A site made of exposed backbone, polar side chains and scattered nonpolar patches poses a chemical problem: a binder must displace water while making up for the hydrogen bonds that water supplied. Here such a site lay on the copper homeostasis protein CutC homolog from Fructilactobacillus.

Target sequence: MTIIEPMVSKFREVPVELENAKVKIAIEQEMMTPSRGFIAEACKYAHEKKRSLDVLISSNNDTNTFNDSEIKIMEDDLFQCQELGVDGVIIGAHKIDLEAMETLMAAAGGMQLYFSPAFDHIIEKDWTDALNWIDNNNFAGVVASTRLDHLNEKMKNYQNLQLIPFTETKDELEKLQSSIKPTIIINKK

Starting 65-residue minibinder: GVIFRLRFFRFGINVLVYITEDGRIFVYPLDPDAELTEEERRRIIERFLANYRRYVALERRRRRR

This is the structural model for those sequences.
């Protein structure tokens, strides 16, 4: 049975989507880190309903690479999420800079880590190196929207790492539930 | 008192896991109909402990200054 995790961009959608969410909800703002106030209130509402909250962490929405200042912004966003009691964060980069990612993972502290849809930009020949690194660093899953059949087969080698399809359309949502049958799908609203 | 807690979904079950100052770990299913095998419970605790270690490492860095 596939669980649907709605991903919303406006706080007023949070109470509405929590009526339907069985497990958790995700939030973002223009595919970047939401404001502190949005995170705080979403976390409060989700926890009152016994749901968990995932937050997208990104300092730009144009590329899946980040300069030093953008990494620093994301580090501070992670500290805020931890302070506010966020359960998980969705974070990642097209090119895995090991030092930068170690800084971000350290800032995430005890929160669950999910690799972001930036994974869609990693070419298949690089998947083994990327997935090995992701698995070895205790990520709980990879969020992706492209090449899902191939990625699903590849990730069968990673027993502790979930594939989390990311989709915006009802047609794809229904197709995924019958084809690769993932445990959970993020549905961007 | 509780020193660290985590809510997450695994094995089709939504759980709250926490650790107290005396080192005991509690797994609390948030779904009323949830059933956990002993193996599933053990693997949930393993996931929780991985996150807890990262939490402890961060807290130690904050205290060194």
């Amino acid at each position: 049975m596939t669980i649907i995790e709605p991903m919303v961009s406006k706080f007023r959608e949070v109470p509405v989507e929590l009526e339907n969410a069985k497990v958790k909800i995700a939030i973002e703002q223009e595919m970047m880190t939401p404001s502190r106030g949005f995170i705080a209130e979403a976390c409060k509402y989700a926890h009152e309903k016994k749901r968990s909250l995932d937050v997208l962490i990104s300092s730009n929405n144009d590329t899946n690479t980040f300069n030093d200042s953008e990494i620093k912004i994301m580090e501070d966003d992670l500290f805020q999420c931890q302070e506010l009691g966020v359960d998980g964060v969705i974070i990642g980069a097209h090119k895995i800079d090991l030092e930068a990612m170690e800084t971000l993972m350290a800032a995430a502290g005890g929160m669950q880590l999910y690799f972001s849809p930036a994974f869609d930009h990693i070419i298949e020949k690089d998947w083994t190196d990327a997935l090995n690194w992701i698995d070895n660093n205790n990520f709980a899953g990879v969020v992706a929207s492209t090449r899902l059949d191939h990625l699903n087969e590849k990730m069968k080698n990673y027993q502790n790492l979930q594939l989390i399809p990311f989709t915006e359309t009802k047609d794809e949502l229904e197709k995924l539930q019958s084809s690769i049958k993932p445990t959970i799908i993020i549905n961007k609203k | 008192g509780v020193i660290f807690r985590l809510r997450f979904f695994r094995f089709g079950i939504n759980v709250l896991v926490y650790i107290t100052e005396d080192g005991r770990i509690f797994v609390y299913p948030l779904d009323p109909d949830a059933e956990l095998t002993e193996e599933e419970r053990r693997r949930i605790i393993e996931r929780f402990l991985a996150n807890y270690r990262r939490y402890v490492a961060l807290e130690r860095r904050r205290r060194r200054r």

The binder met the target mainly through its first strand and its helix. All structures and changes in binding were computed from predicted interfaces, not measured. Each design was made from the baseline, the best sequence up to that point, and compared with it.

## Design 1: three helix positions

Together, R43->K, N51->D and E59->Q ranked far worse. In the baseline, binder R43 hydrogen-bonded to target N160, binder N51 lay against target G110 and bonded to Q112, and binder E59 grazed target Q82. The variant could not be placed reliably, and no single mutation could be blamed.

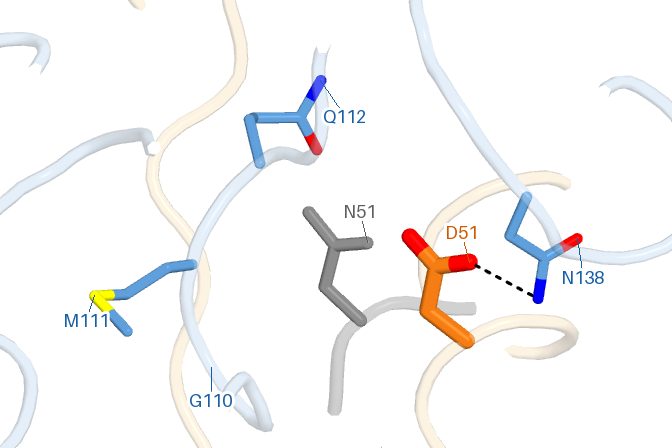
N51->D is shown near target G110, Q112 and N138, with the old side chain gray, the new one orange and target residues blue. Here and below, any dashes link polar atoms that lie close in one sampled model; the text counts only contacts that most of the models share.

## Design 2: position 51

With N51->E alone, the modelled interaction became much weaker, and no dependable pose emerged. Asparagine's amide can donate a hydrogen bond, whereas glutamate is longer, charged and only accepts. It probably fitted poorly beside target G110 and Q112.

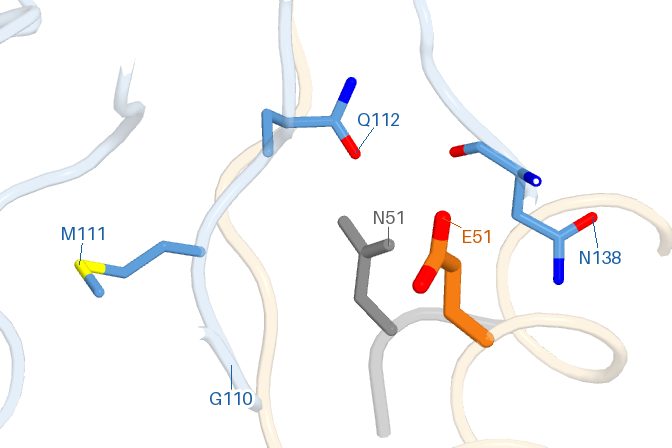
N51->E is shown with target G110, M111, Q112 and N138.

## Design 3: strand and helix

The combination of F8->S, F9->M and R47->Y was far inferior by the score. Binder F8 had rested on target Q112, and binder F9 on target I3, V23 and T183. Binder R47 had hydrogen-bonded to the target backbone at N138, F139 and N160. Losing either ring or the arginine's donors could have unsettled the complex.

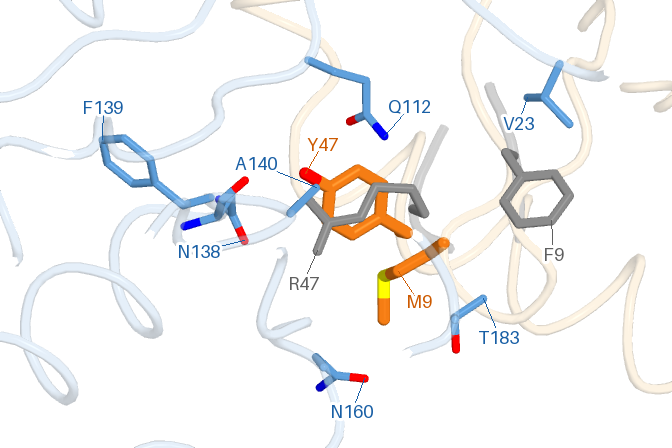
R47->Y and F9->M are overlaid on the earlier pose, near target V23, N138, F139, N160 and T183.

## Design 4: position 8

F8->H ranked far worse, leaving the binder's placement uncertain. Histidine kept a ring at the strand position that had met target Q112, but a more polar one, suggesting that nonpolar character mattered here.

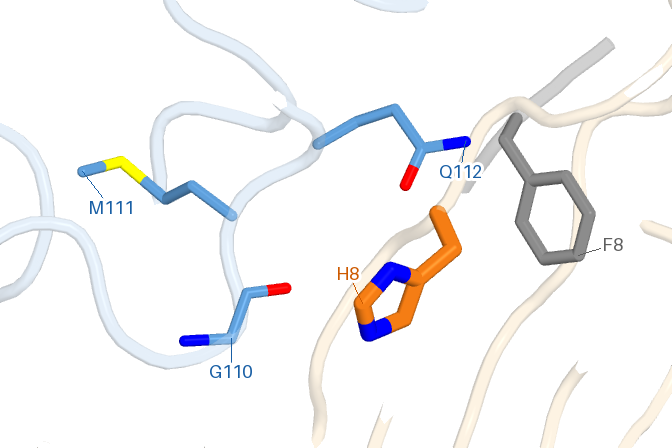
F8->H appears beside target G110, M111 and Q112.

## Design 5: position 14

On the second strand, N14->F greatly weakened the modelled interaction. The asparagine had touched target V23 and hydrogen-bonded to the backbone of target K50. Phenylalanine could not make that bond and may also have been too bulky.

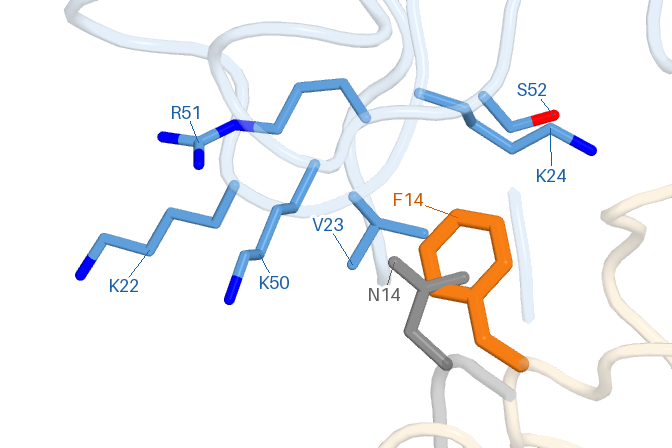
N14->F is drawn with target V23, K50 and their neighbours.

## Design 6: along the helix

A design carrying N51->E, Y55->R and R62->K ranked far worse. Binder Y55 had only brushed target G109 and G110, as binder R62 had target F79 and Q82. N51->E had been damaging alone, so the result said little about the other two.

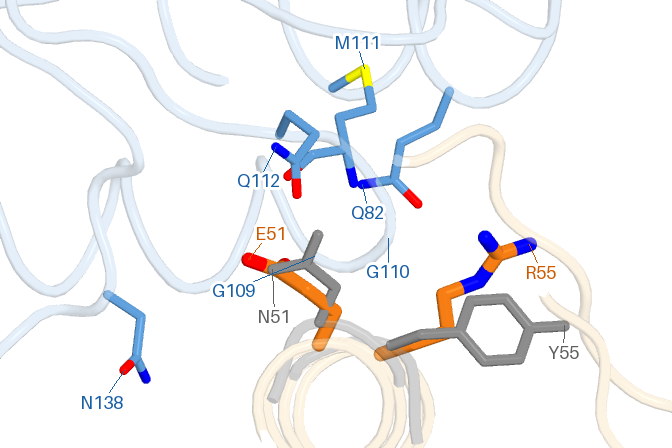
N51->E and Y55->R are shown near target Q82, G109, G110 and Q112.

## Design 7: position 59

E59->L proved far inferior by the score and gave no trustworthy pose. This helix glutamate had made only marginal contact with target Q82, so the contacts did not explain the loss.

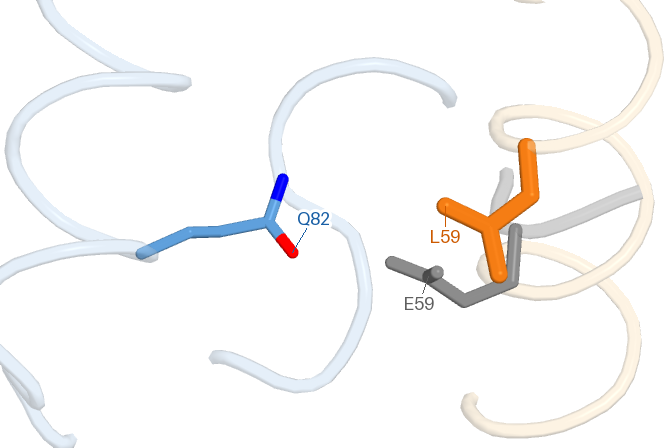
E59->L appears with target Q82.

## Design 8: position 30

The loop mutation L30->Q ranked better and became the baseline. Both side chains merely skimmed target K50, while binder R7 lost its salt bridge to target D87. These contacts did not account for the gain, though glutamine may have suited a solvated loop better.

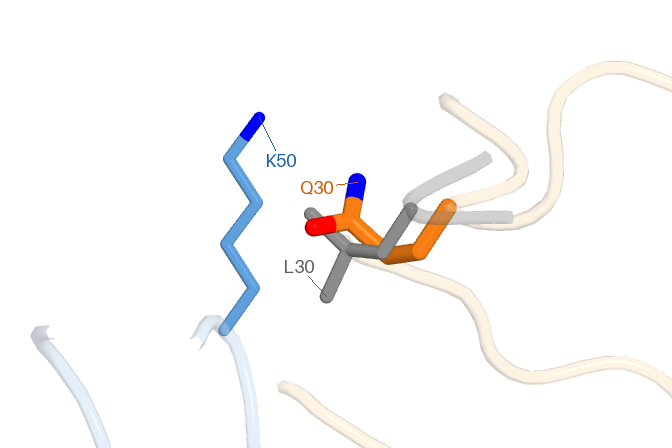
L30->Q is shown beside target K50.

## Design 9: position 54

After R54->Y, the modelled interaction was much weaker. From the helix, arginine had hydrogen-bonded to the backbone of target G109 and M111 and leaned on G109 and L113. A rigid tyrosine with one hydroxyl probably could not replace its flexible reach and multiple donors.

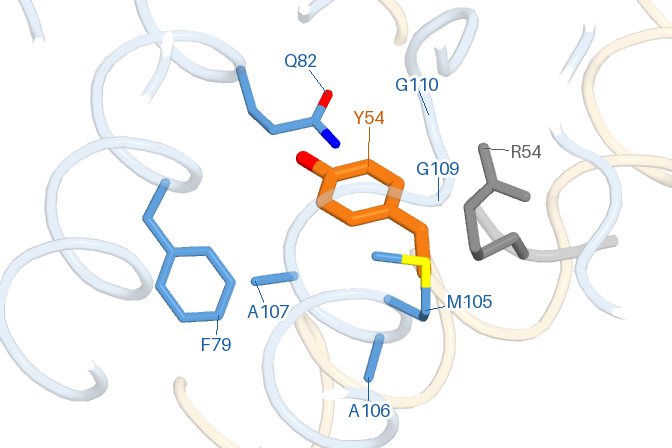
R54->Y is drawn among target M105, A106, A107, G109 and G110.

## Design 10: position 58

L58->F ranked about the same and was not kept. Leucine had contacted target G109, and the ring additionally reached target F79, Q82 and A107. Broader contact from this part of the helix brought no clear predicted benefit.

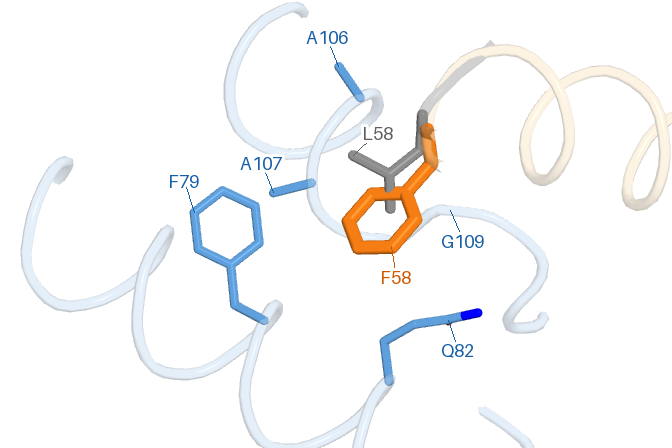
L58->F appears with target F79, Q82, A107 and G109.

## Design 11: position 50

A50->G left the modelled interaction essentially unchanged. Removing the methyl group from the helix loosened contact with target N138, suggesting that this contact contributed little. The baseline retained alanine.

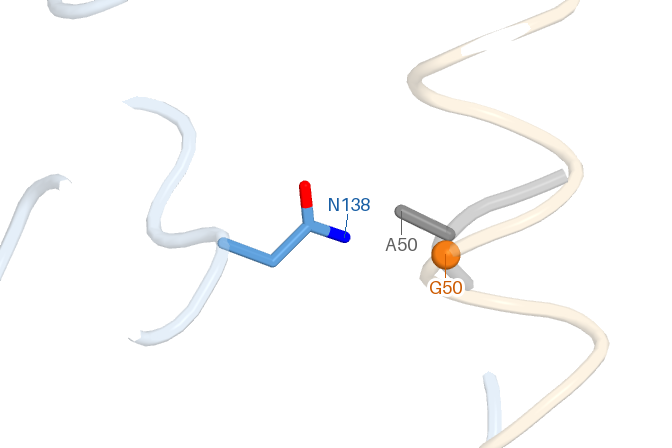
A50->G is shown next to target N138.

## Design 12: position 7

R7->L was inferior by the score. The strand arginine had lain against target D87, whereas leucine settled against target S52. A short, wholly nonpolar side chain was plausibly a poorer match for this polar patch.

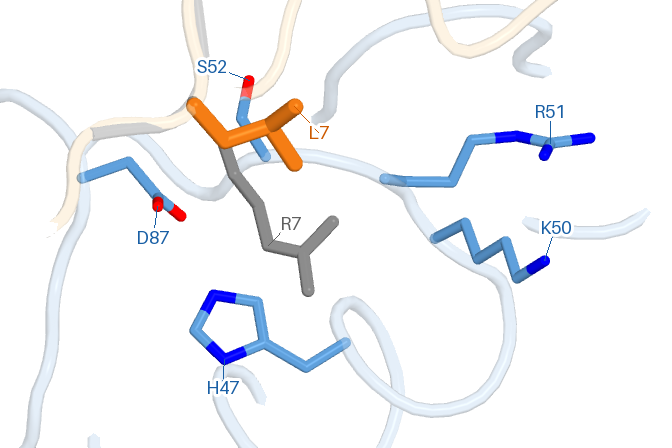
R7->L is drawn with target H47, S52 and D87.

## Design 13: position 8 again

With F8->M, the modelled interaction grew stronger, and the mutation was carried forward. Methionine touched target Q112 more lightly than phenylalanine had, while binder R7 gained a backbone hydrogen bond to that residue. Contacts were lost between binder R7 and target D87 and between binder R47 and target A140, as was binder N51's bond to target Q112. A flexible side chain that, unlike histidine, stayed nonpolar may have let the strand settle more favorably.

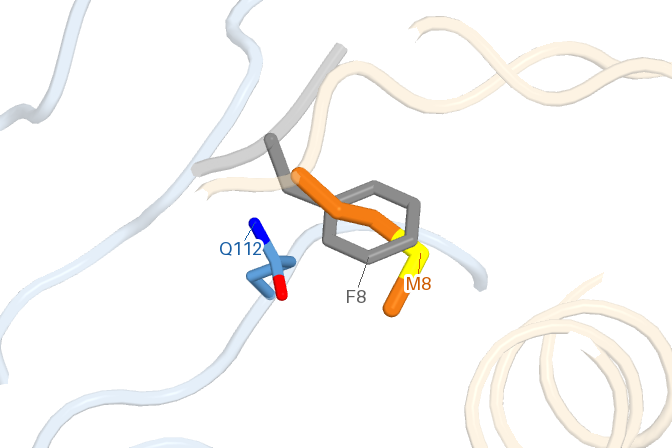
F8->M appears beside target Q112.

## Design 14: both strands and the helix

Combining M8->L, N14->Y and R54->M ranked far worse, with no reliable placement. Binder M8 and N14 had been making only faint contacts, but binder R54 still bonded to the backbone of target G109 and M111, which methionine's side chain could not do. Earlier results made positions 14 and 54 both suspect, while leucine's own effect remained unknown.

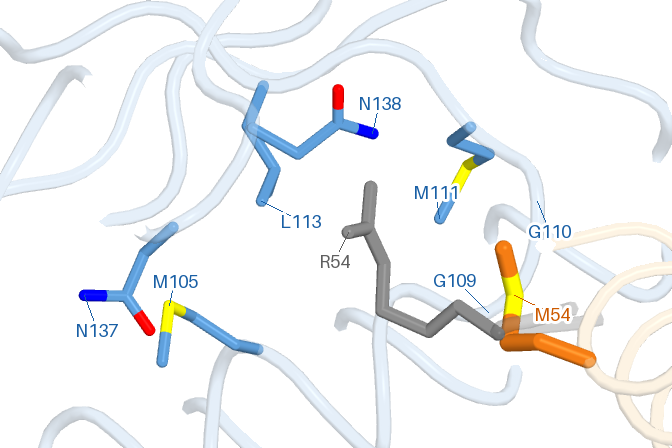
R54->M is overlaid on the earlier pose, near target G109, M111, L113 and N137.

## Design 15: position 6

L6->P made the modelled interaction far weaker. Leucine had rested against target Q112. Proline lacks a backbone NH and restricts the chain's geometry, so it probably distorted the strand beside binder R7's new backbone bond.

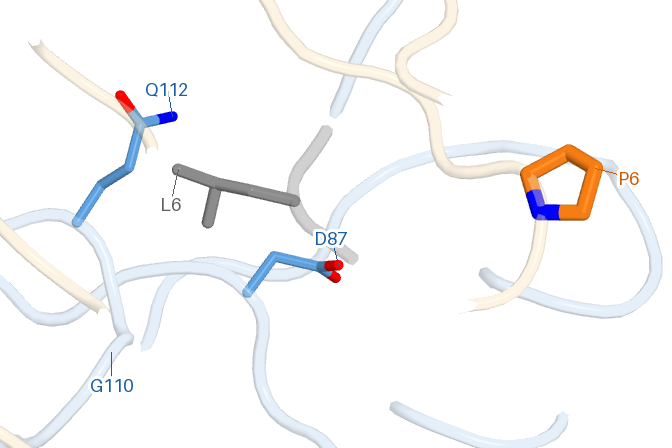
L6->P is overlaid on the earlier pose, with target D87, G110 and Q112.

## Design 16: loop, strand and helix

The set V2->I, R7->Y and A50->I was superior by the score, and all three were kept. Binder R7 had contacted target S52 and made a backbone bond to Q112. Tyrosine retained both, spread over target H47, K50, R51 and D87, and added backbone hydrogen bonds to S52 and D87. Binder I50 met target N138 as alanine had, and binder position 2 made no lasting contact before or after.

Elsewhere, binder L6 reached target D87, and binder N14 regained its bond to target K50. Binder R54 traded the backbone of target G109 and M111 for that of N137, and binder R43 lost a bond to the backbone of target Q159. Tyrosine showed the largest change in contacts, but no mutation's contribution was isolated.

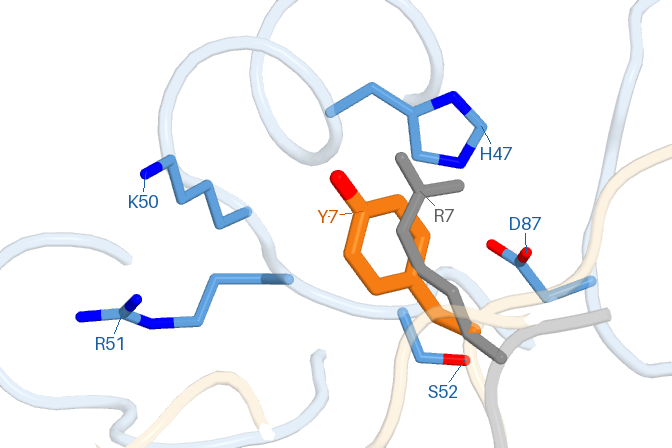
R7->Y is shown with target H47, K50, R51, S52 and D87.

## The resulting interface

Design 16 was the best overall, carrying V2->I, R7->Y, F8->M, L30->Q and A50->I. It ranked far better than the start, with a confidently predicted interface.

Final sequence: GIIFRLYMFRFGINVLVYITEDGRIFVYPQDPDAELTEEERRRIIERFLINYRRYVALERRRRRR

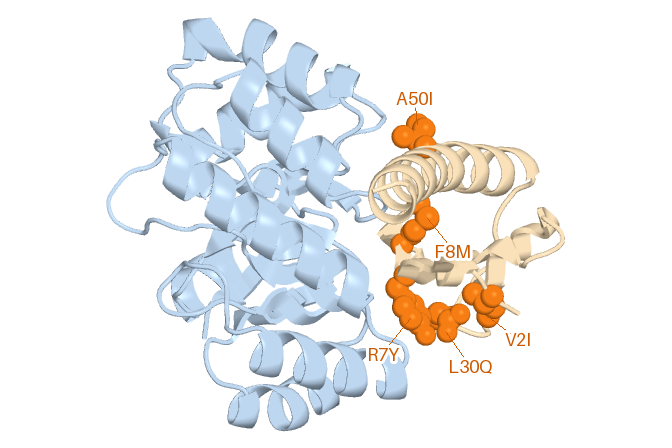
The whole final complex is shown with the target pale blue, the binder pale orange and side chains that differ from the start as orange spheres.

The predictions favored a binder whose first strand hydrogen-bonded through its backbone to target S52, D87 and Q112. That strand carried leucine at 6, a polar aromatic at 7 (tested only in combination) and flexible, nonpolar methionine at 8, while F9 covered target I3, V23, T183 and I184. They also favored small neutral amides at binder positions 14 and 51, and arginines at 47 and 54 to reach the target backbone, although position 47 was never changed alone. At the margins, polar Q30 and E59 on the binder were preferred to leucine for unclear reasons.

The predictions disfavored proline at binder position 6, leucine at 7, histidine at 8, aromatic rings at 14 or 54 and an acidic side chain at 51. Trimming position 50 or enlarging position 58 made little difference.